Researcher: The target is the 16S rRNA (guanine(966)-N(2))-methyltransferase RsmD from an Oscillospiraceae bacterium.

Target sequence: MMRIISGSRRGTVLFSPVTDKTRPTTDRVRENIFNIIRFNLPGAKALDLFSGSGGMGIEALSQGAQSCVFVDCEKAATDIIKKNLEKTRLTDVSKVVRASFDAYINSTRDTFDIIFLDPPYHKNLIYEAMKLIKNKGLDNDGCLFVLECDSDEEVKLPSGYEIIREKIYGRVKVSLAKRGEEVK

Starting binder, the first baseline: GKIYFFEIKKGGFTFNFKYFFKGDLLHLVIRIKDDDIDDDSYEWFEFVFDKDGNLIKFKYEYIR

In silico complex, binder last:
């Protein structure tokens, strides 16, 4: 069961998937991560790619993000995201997109200040998504990437990006990344 | 709107500044990290100013 930790929707319990396929980050882990990224949240345009229940994006909105696009390819997930947005009264600052990550990235003209990536583990999807985001220029200056993977998985980034912080919580690794300042 | 960032390092501290406009309101967010402390703690400030420059909202937290 996932609960909004802080901000304007603090304490709201979100609907979760009915299966164990998408194990939510614990409340304590999410609290720790959102404390680390709190500086980046006010005013940010957020992207919750591979969104699942929408928990990360909704927490970001609760803590001051300006807007969030929620992307997931599964109807069950986008249905849950919509229910959670209604429950938290955040529909007006949100867009829910049922699409594969690559279809969304290639079709959108939106740009983002914080991007959450929690894809299926061990499929190199963080690298693929970030490469597409780089090629399309979707990350604004100062954009923070919040990456979730298995703790034994090496995080591979496209050229020009760097990991600025990593935290390991049992079998889950959360990496914070940004585009490096390489003047050309 | 567009978000502007800058950083100042001075006296063993790192100051990160972020500002943006939301309508007529100027939002300024400041993070102050003591570089001598090896954890994720920092001070966090938010200021909101109206179009005339009046401070209309202030928030401070120590994040640990």
């Amino acid at each position: 069961m996932m609960r909004i930790i802080s901000g304007s929707r603090r304490g709201t319990v979100l609907f979760s998937p009915v299966t164990d396929k998408t194990r939510p980050t614990t409340d304590r882990v999410r609290e720790n991560i959102f404390n680390i990224i709190r500086f980046n949240l006010p005013g940010a345009k957020a992207l919750d790619l591979f969104s699942g229940s929408g928990g990360m994006g909704i927490e970001a909105l609760s803590q001051g993000a300006q807007s969030c696009v929620f992307v997931d390819c599964e109807k069950a997930a986008t249905d849950i995201i919509k229910k959670n947005l209604e429950k938290t009264r955040l529909t007006d600052v949100s867009k829910v997109v049922r699409a594969s990550f690559d279809a969304y990235i290639n079709s959108t003209r939106d740009t983002f200040d914080i991007i959450f990536l929690d894809p299926p583990y061990h499929k190199n999807l963080i690298y693929e998504a970030m490469k597409l985001i780089k090629n399309k220029g979707l990350d604004n200056d100062g954009c923070l990437f919040v990456l979730e993977c298995d703790s034994d998985e090496e995080v591979k980034l496209p050229s020009g990006y760097e990991i600025i912080r990593e935290k390991i919580y049992g079998r889950v690794k959360v990496s914070l990344a940004k585009r490096g300042e390489e003047v050309k | 709107g567009k978000i502007y960032f800058f950083e100042i390092k001075k006296g063993g501290f790192t100051f990160n500044f972020k500002y943006f406009f939301k309508g007529d309101l100027l939002h300024l967010v400041i993070r102050i990290k003591d570089d001598d402390i090896d954890d994720d703690s920092y001070e966090w400030f938010e200021f909101v100013f109206d179009k005339d420059g009046n401070l209309i909202k202030f928030k401070y937290e120590y994040i640990r």

The structures and binding effects discussed here are all computed, and none of them is an experimental finding.

Researcher: I'm worried that arginine in place of Glu46 on strand 4, together with arginine in place of Lys59 on strand 5, might wreck binding. Should I be?

Modeller: No, the pair is predicted to leave binding about where it was. Residue 46 only grazes the target's Pro42, before and after. Lys59 sits near the target's Arg38, positive facing positive, and arginine keeps that arrangement. The unchanged charge at 59 probably helps explain the flat result, though the two substitutions aren't separated. The baseline stays as it is.

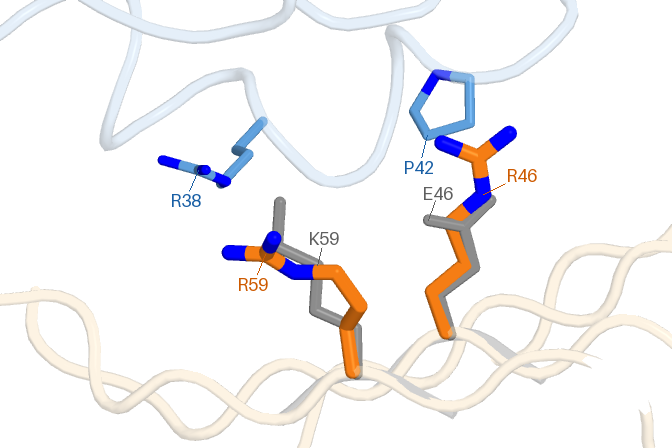
Close-up of arginine in place of Glu46 and Lys59, with the old side chains in gray, the new ones in orange and the target's Arg38 and Pro42 in blue. Throughout, dashed lines are the polar contacts of just the one model drawn; the description keeps to bonds found in a majority of the models.

Researcher: Take threonine in place of Ile63, near the end of strand 5. Is that variant likely to gain or lose affinity for the target?

Modeller: Likely to lose affinity, by the prediction. Ile63 rests against the target's Asn35, and Thr63 still does. The binder's Lys59 also no longer sits close to Arg38. Threonine is smaller and more polar than isoleucine, so a thinner apolar contact is a reasonable inference. Ile63 stays in the baseline.

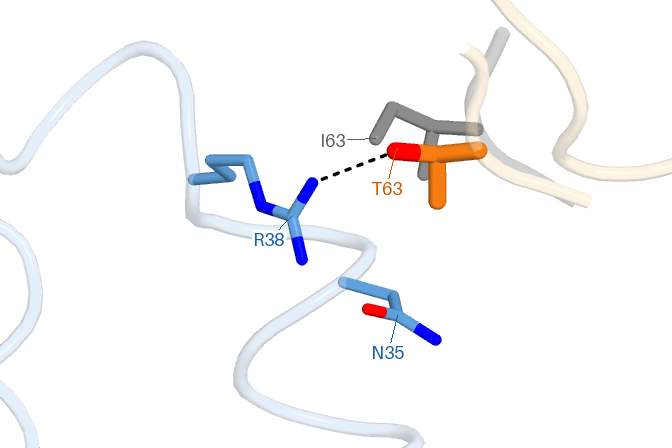
Close-up of threonine in place of Ile63, with the target's Asn35 and Arg38.

Researcher: Back to strand 5, with glutamine in place of Lys59 as the only change. Would this variant be preferred over the baseline for engaging the target?

Modeller: No; neither is predicted to bind better. Lys59 places a positive charge near the target's Arg38, and Gln59 removes that charge but makes only slight contact with the same residue. Relieving the like-charge pairing seems to bring no clear benefit, perhaps because so little contact replaces it. The baseline keeps Lys59.

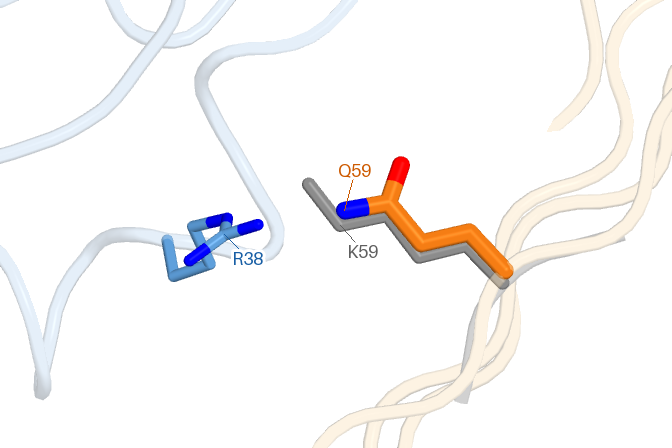
Close-up of glutamine in place of Lys59, with the target's Arg38.

Researcher: Next, two substitutions on neighbouring strands: tyrosine in place of Phe5 on strand 1, and aspartate in place of Asn16 on strand 2. After both, how well does the binder bind?

Modeller: Probably better than before. Yet the contacts look the same: residue 5 still lies against the target's Phe39 and Gly142, and residue 16 still touches Phe39. Tyrosine keeps the aromatic ring and adds a hydroxyl, while aspartate adds a negative charge. The contacts don't show which of these matters, so the credit stays shared. Tyr5 and Asp16 both enter the baseline.

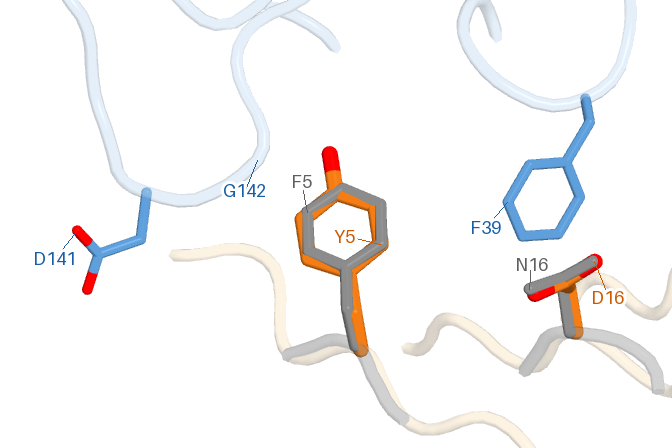
Close-up of tyrosine in place of Phe5 and aspartate in place of Asn16, with the target's Phe39, Asp141 and Gly142.

Researcher: On that new baseline, would arginine in place of Phe17 on strand 2, plus leucine in place of Tyr42 on strand 4, strengthen how the binder grips the target?

Modeller: No, the grip is predicted to be far weaker, and the model can't place this variant on the target with confidence. In the baseline, Phe17 makes only marginal contact with the target's Phe39, while the Tyr42 side chain hydrogen-bonds to the backbone of Asn35. Leucine can't make that side-chain bond, and arginine puts a charge where an aromatic ring was. Either change could contribute, and this variant can't say which dominates. Neither is kept.

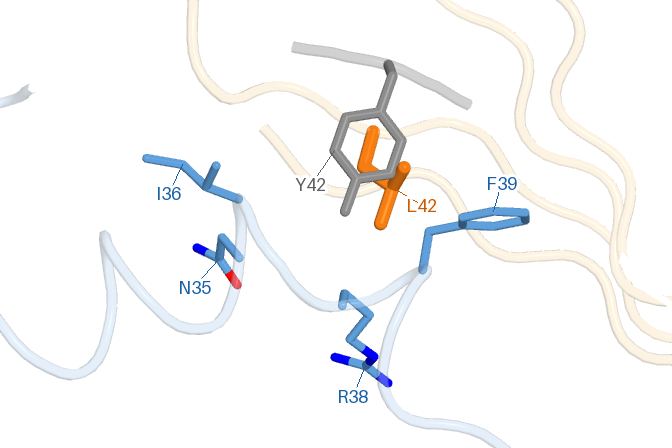
Close-up of leucine in place of Tyr42, with the target's Asn35, Ile36, Arg38 and Phe39.

Researcher: Does tyrosine in place of Lys18 on strand 2, combined with isoleucine in place of Arg31 on strand 3, favour binding or disfavour it?

Modeller: It disfavours it, strongly, according to the prediction, and again there is no trustworthy placement to read new contacts from. In the baseline, the Lys18 side chain hydrogen-bonds to the backbone of the target's Phe39, Asn40 and Pro42, and also lies against Phe39 and Pro42. Arg31 rests on Phe39 as well. The variant gives up two positive charges at once, which may be the root of the loss, but the shares can't be divided. Lys18 and Arg31 remain.

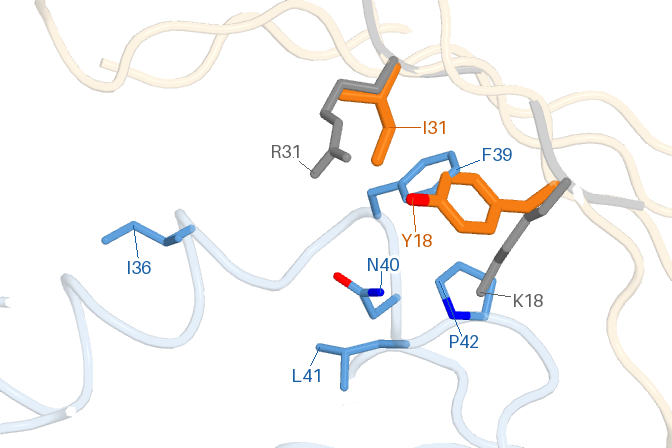
Close-up of tyrosine in place of Lys18 and isoleucine in place of Arg31, laid onto the earlier design's pose, with the target's Ile36, Phe39, Asn40, Leu41 and Pro42.

Researcher: I'm worried that valine in place of Tyr42, with nothing else changed, might wreck binding. Should I be?

Modeller: No, it's expected to leave binding about the same. Valine loses the side-chain hydrogen bond to the backbone of Asn35 and makes no lasting contact of its own, while the binder's Ile63 now also reaches the target's Arg38. That new apolar contact may offset the lost bond. The result also casts some suspicion on Arg17 in the earlier pair with Leu42, without proving it, since valine isn't leucine. Tyr42 stays in the baseline.

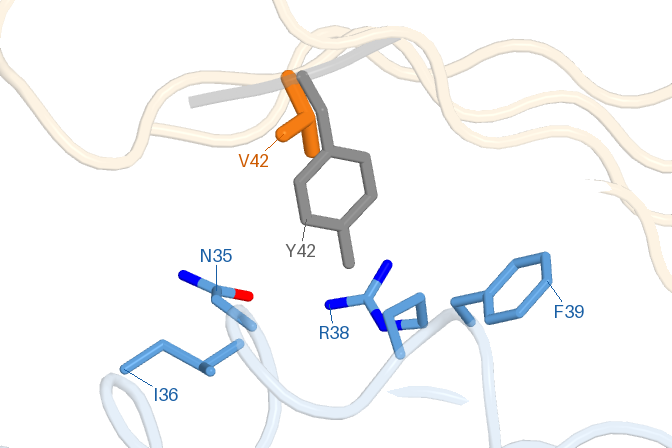
Close-up of valine in place of Tyr42, with the target's Asn35, Ile36, Arg38 and Phe39.

Researcher: Now arginine in place of Lys18, which keeps the positive charge on strand 2. Is the variant likely to gain or lose affinity?

Modeller: Likely to lose affinity, in the model's view. Arg18 still hydrogen-bonds to the backbone of Asn40 and Pro42, but the bond to Phe39's backbone is gone. It rests on Phe39 and Asn40 rather than on Phe39 and Pro42. Elsewhere, Ile63 gains contact with Arg38 and Tyr5 loses Gly142. Charge alone doesn't seem to be enough here; arginine's bulkier head group may suit the spot less well. Lys18 stays.

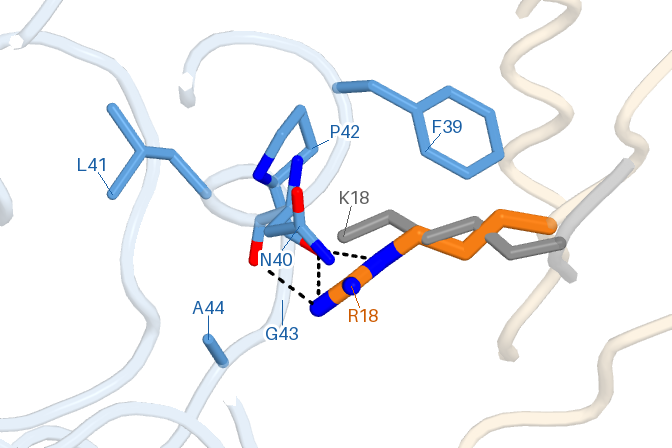
Close-up of arginine in place of Lys18, with the target's Phe39, Asn40, Leu41, Pro42, Gly43 and Ala44.

Researcher: Would phenylalanine in place of Trp44, on strand 4, be preferred over the baseline for engaging the target?

Modeller: Yes, this variant is predicted to bind better. Trp44 lies against the target's Arg38 alone, whereas Phe44 touches Arg38, Phe39 and Pro42. The binder's Tyr42 also gains a side-chain hydrogen bond to the backbone of Arg38. A smaller ring that is still aromatic may simply fit this patch better. Phe44 joins the baseline.

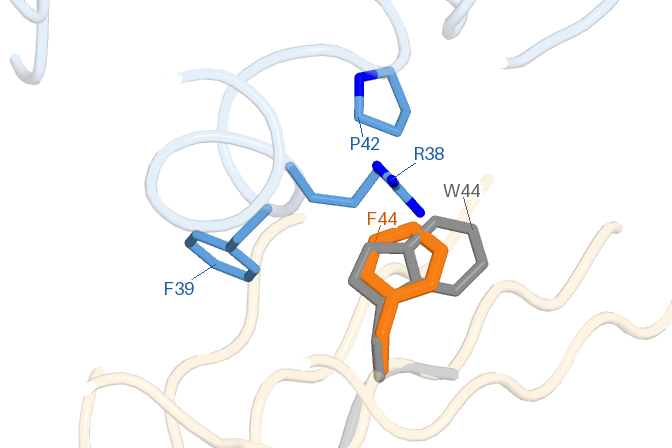
Close-up of phenylalanine in place of Trp44, with the target's Arg38, Phe39 and Pro42.

Researcher: After arginine in place of Tyr5, on strand 1, how well does the binder bind?

Modeller: Probably less well than before. Tyr5 rests on the target's Phe39 and Gly142; Arg5 keeps Gly142 but lets go of Phe39. Tyr42 picks up a hydrogen bond to the backbone of Phe39, which evidently doesn't make up the difference in the prediction. Swapping an aromatic ring for a charged chain beside an aromatic target residue is the likely cost. Tyr5 is kept.

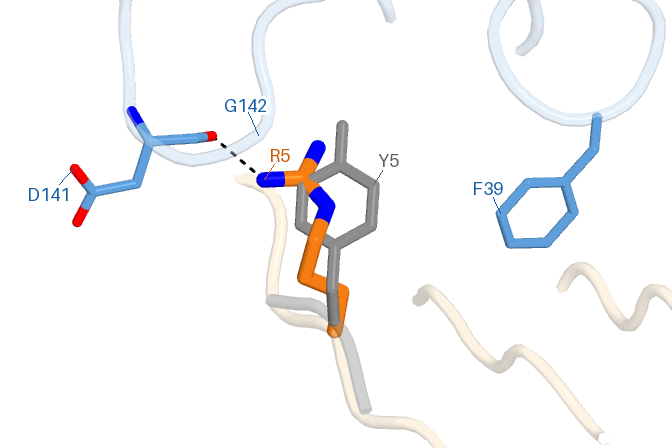
Close-up of arginine in place of Tyr5, with the target's Phe39, Asp141 and Gly142.

Researcher: Two more together: valine in place of Ile30 on strand 3, and histidine in place of Glu43 on strand 4. Would they strengthen the binder's grip?

Modeller: Yes, the pair is predicted to strengthen binding. The direct contacts barely explain it. Residue 30 only brushes the target's Phe39 in either form, and residue 43 has no steady contact in either. The one visible gain is nearby, where Tyr42 now also lies against Asn35. Any effect may be indirect, and the two can't be told apart. Val30 and His43 are both carried forward.

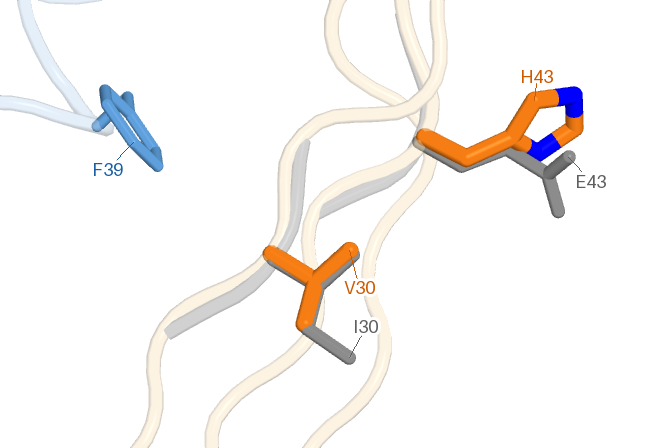
Close-up of valine in place of Ile30 and histidine in place of Glu43, with the target's Phe39.

Researcher: Does isoleucine in place of Arg31, alongside arginine in place of Lys59, favour binding or disfavour it?

Modeller: The prediction is that it disfavours binding, by a large margin. Ile31 still touches the target's Phe39, and Arg59 still sets a positive charge near Arg38. The losses lie elsewhere: Tyr5 leaves Gly142, Asp40 leaves Ile36 and Phe44 leaves Phe39. Arg59 appears in an earlier variant that holds level, so the missing positive charge at 31 is the likelier cause, though not an isolated one. The baseline is unchanged.

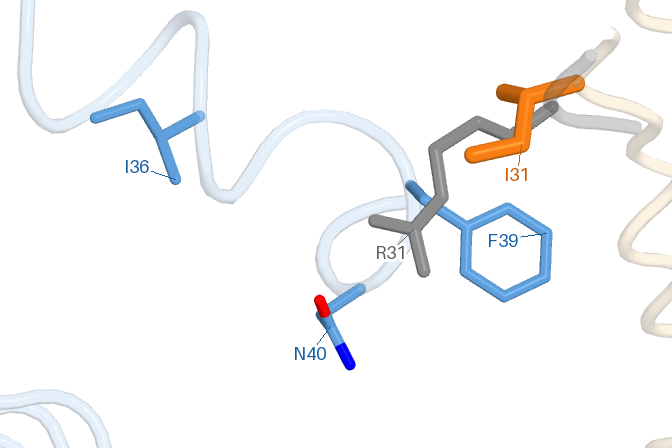
Close-up of isoleucine in place of Arg31, with the target's Ile36, Phe39 and Asn40.

Researcher: I'm worried that arginine in place of Tyr5, plus asparagine in place of Val29 on strand 3, might wreck binding. Should I be?

Modeller: Yes, binding is predicted to worsen greatly. Arg5 again loses Phe39 and keeps Gly142. Asn29 still touches Phe39 and Pro42, as Val29 does, but with a polar side chain. Lys18 loses its bond to the backbone of Asn40 and its contact with Pro42, and Tyr42 leaves Asn35 while bonding to Phe39's backbone. Arg5 alone is already unfavourable on an earlier baseline; polar Asn29 may add to the harm. Tyr5 and Val29 stay.

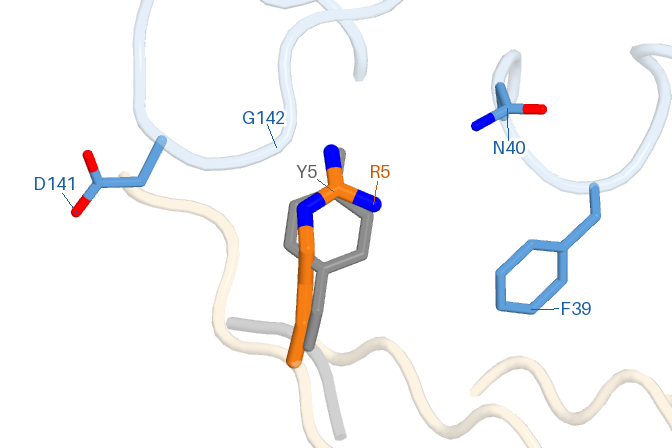
Close-up of arginine in place of Tyr5, with the target's Phe39, Asn40, Asp141 and Gly142.

Researcher: Consider histidine in place of Tyr5 with methionine in place of Ile63. Is this variant likely to gain or lose affinity?

Modeller: Likely to lose affinity, as modelled. His5 holds on to Phe39 but not Gly142. Met63 touches Asn35 and adds Arg38, so its own contacts look no poorer. Lys18 loses Pro42, and Tyr42 gains a bond to the backbone of Phe39. Histidine's smaller, more polar ring may be a weaker partner for Phe39, but the pair leaves that open. The baseline stands.

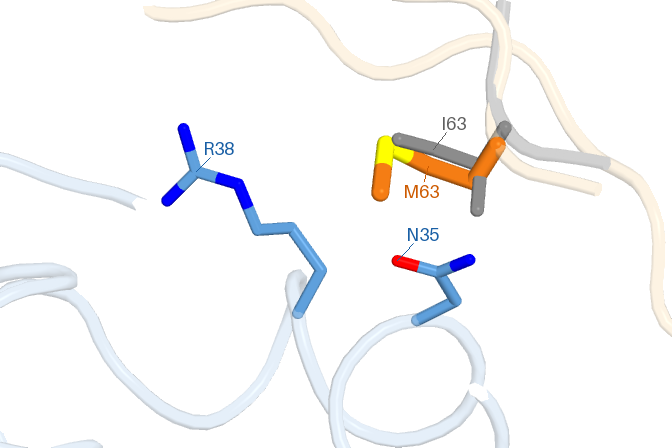
Close-up of methionine in place of Ile63, with the target's Asn35 and Arg38.

Researcher: Would the variant with tryptophan in place of Tyr5 and tyrosine in place of Val29 be preferred over the baseline?

Modeller: No, the baseline is predicted to bind far better. Trp5 keeps Phe39 and loses Gly142, Tyr29 still touches Phe39 and Pro42, and the binder's Ile3 drops its contact with the target's Asp113. Both new side chains are larger, so crowding is a plausible reason, with no way to say which one matters more. Neither is adopted.

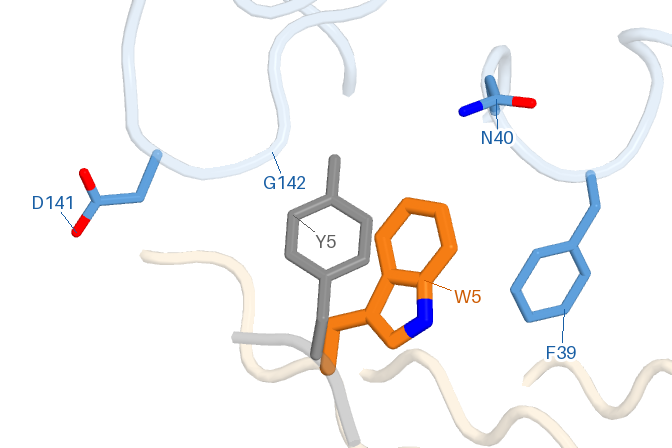
Close-up of tryptophan in place of Tyr5, with the target's Phe39, Asn40, Asp141 and Gly142.

Researcher: After lysine in place of Arg31, on strand 3, how well does the binder bind?

Modeller: Probably about as well as before. Lys31 rests on Phe39 just as Arg31 does, and Phe44 gains contact with Pro42. Keeping the positive charge is the likely reason that little changes. With no clear advantage, Arg31 remains.

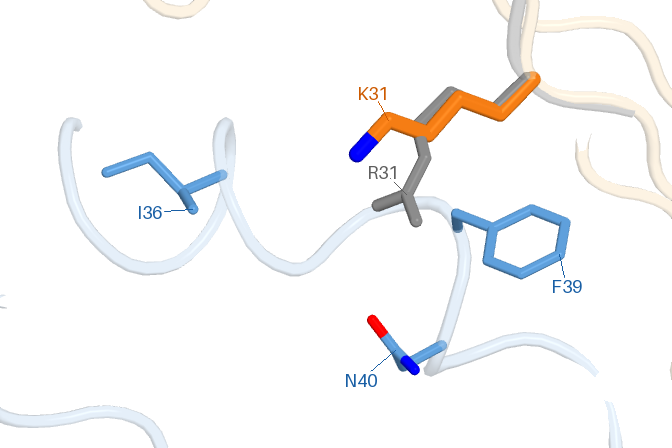
Close-up of lysine in place of Arg31, with the target's Ile36, Phe39 and Asn40.

Researcher: Which design is the overall best, then?

Modeller: The baseline carrying Tyr5, Asp16, Val30, His43 and Phe44. It is predicted to bind far better than the starting binder, and its modelled interface is confident.

Final binder: GKIYYFEIKKGGFTFDFKYFFKGDLLHLVVRIKDDDIDDDSYHFFEFVFDKDGNLIKFKYEYIR

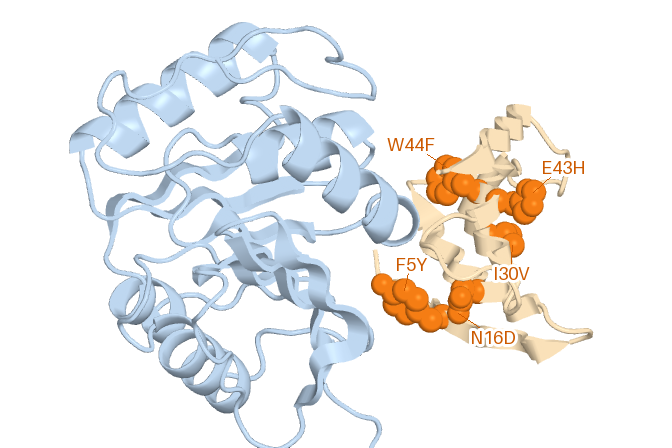
The whole final complex, with the target in pale blue, the binder in pale orange and the side chains that differ from the start as orange spheres.

Researcher: What does this target want from a binder?

Modeller: The predictions favor a binder built around the target's stretch from Asn35 to Gly43, with Phe39 at its heart. Position 5 wants an aromatic side chain of moderate size: tyrosine serves well, arginine is unfavourable by itself, and histidine and tryptophan appear only in losing pairs. Position 44 favors phenylalanine over the larger tryptophan.

Position 18 wants lysine specifically, since even arginine costs affinity in the model. Position 31 seems to want a positive charge, with lysine and arginine about equal and isoleucine found only in pairs that fare far worse. Position 63 favors isoleucine over threonine; methionine there is untested alone. At 29, valine is the safe choice, as asparagine and tyrosine both occur in poor pairs.

Position 42 tolerates valine, and 59 tolerates glutamine, so neither looks decisive. Asp40, which forms salt bridges with the target's Arg165 and Lys167, and Glu61, which does so with Arg38, are never varied; keeping their negative charges is sensible but unproven. What to avoid, on these predictions, is losing the positive charge at 18 or 31, putting arginine at 5, or trimming the apolar side chain at 63. The gains that come with Asp16, Val30 and His43 belong to pairs, so none of them is a rule on its own.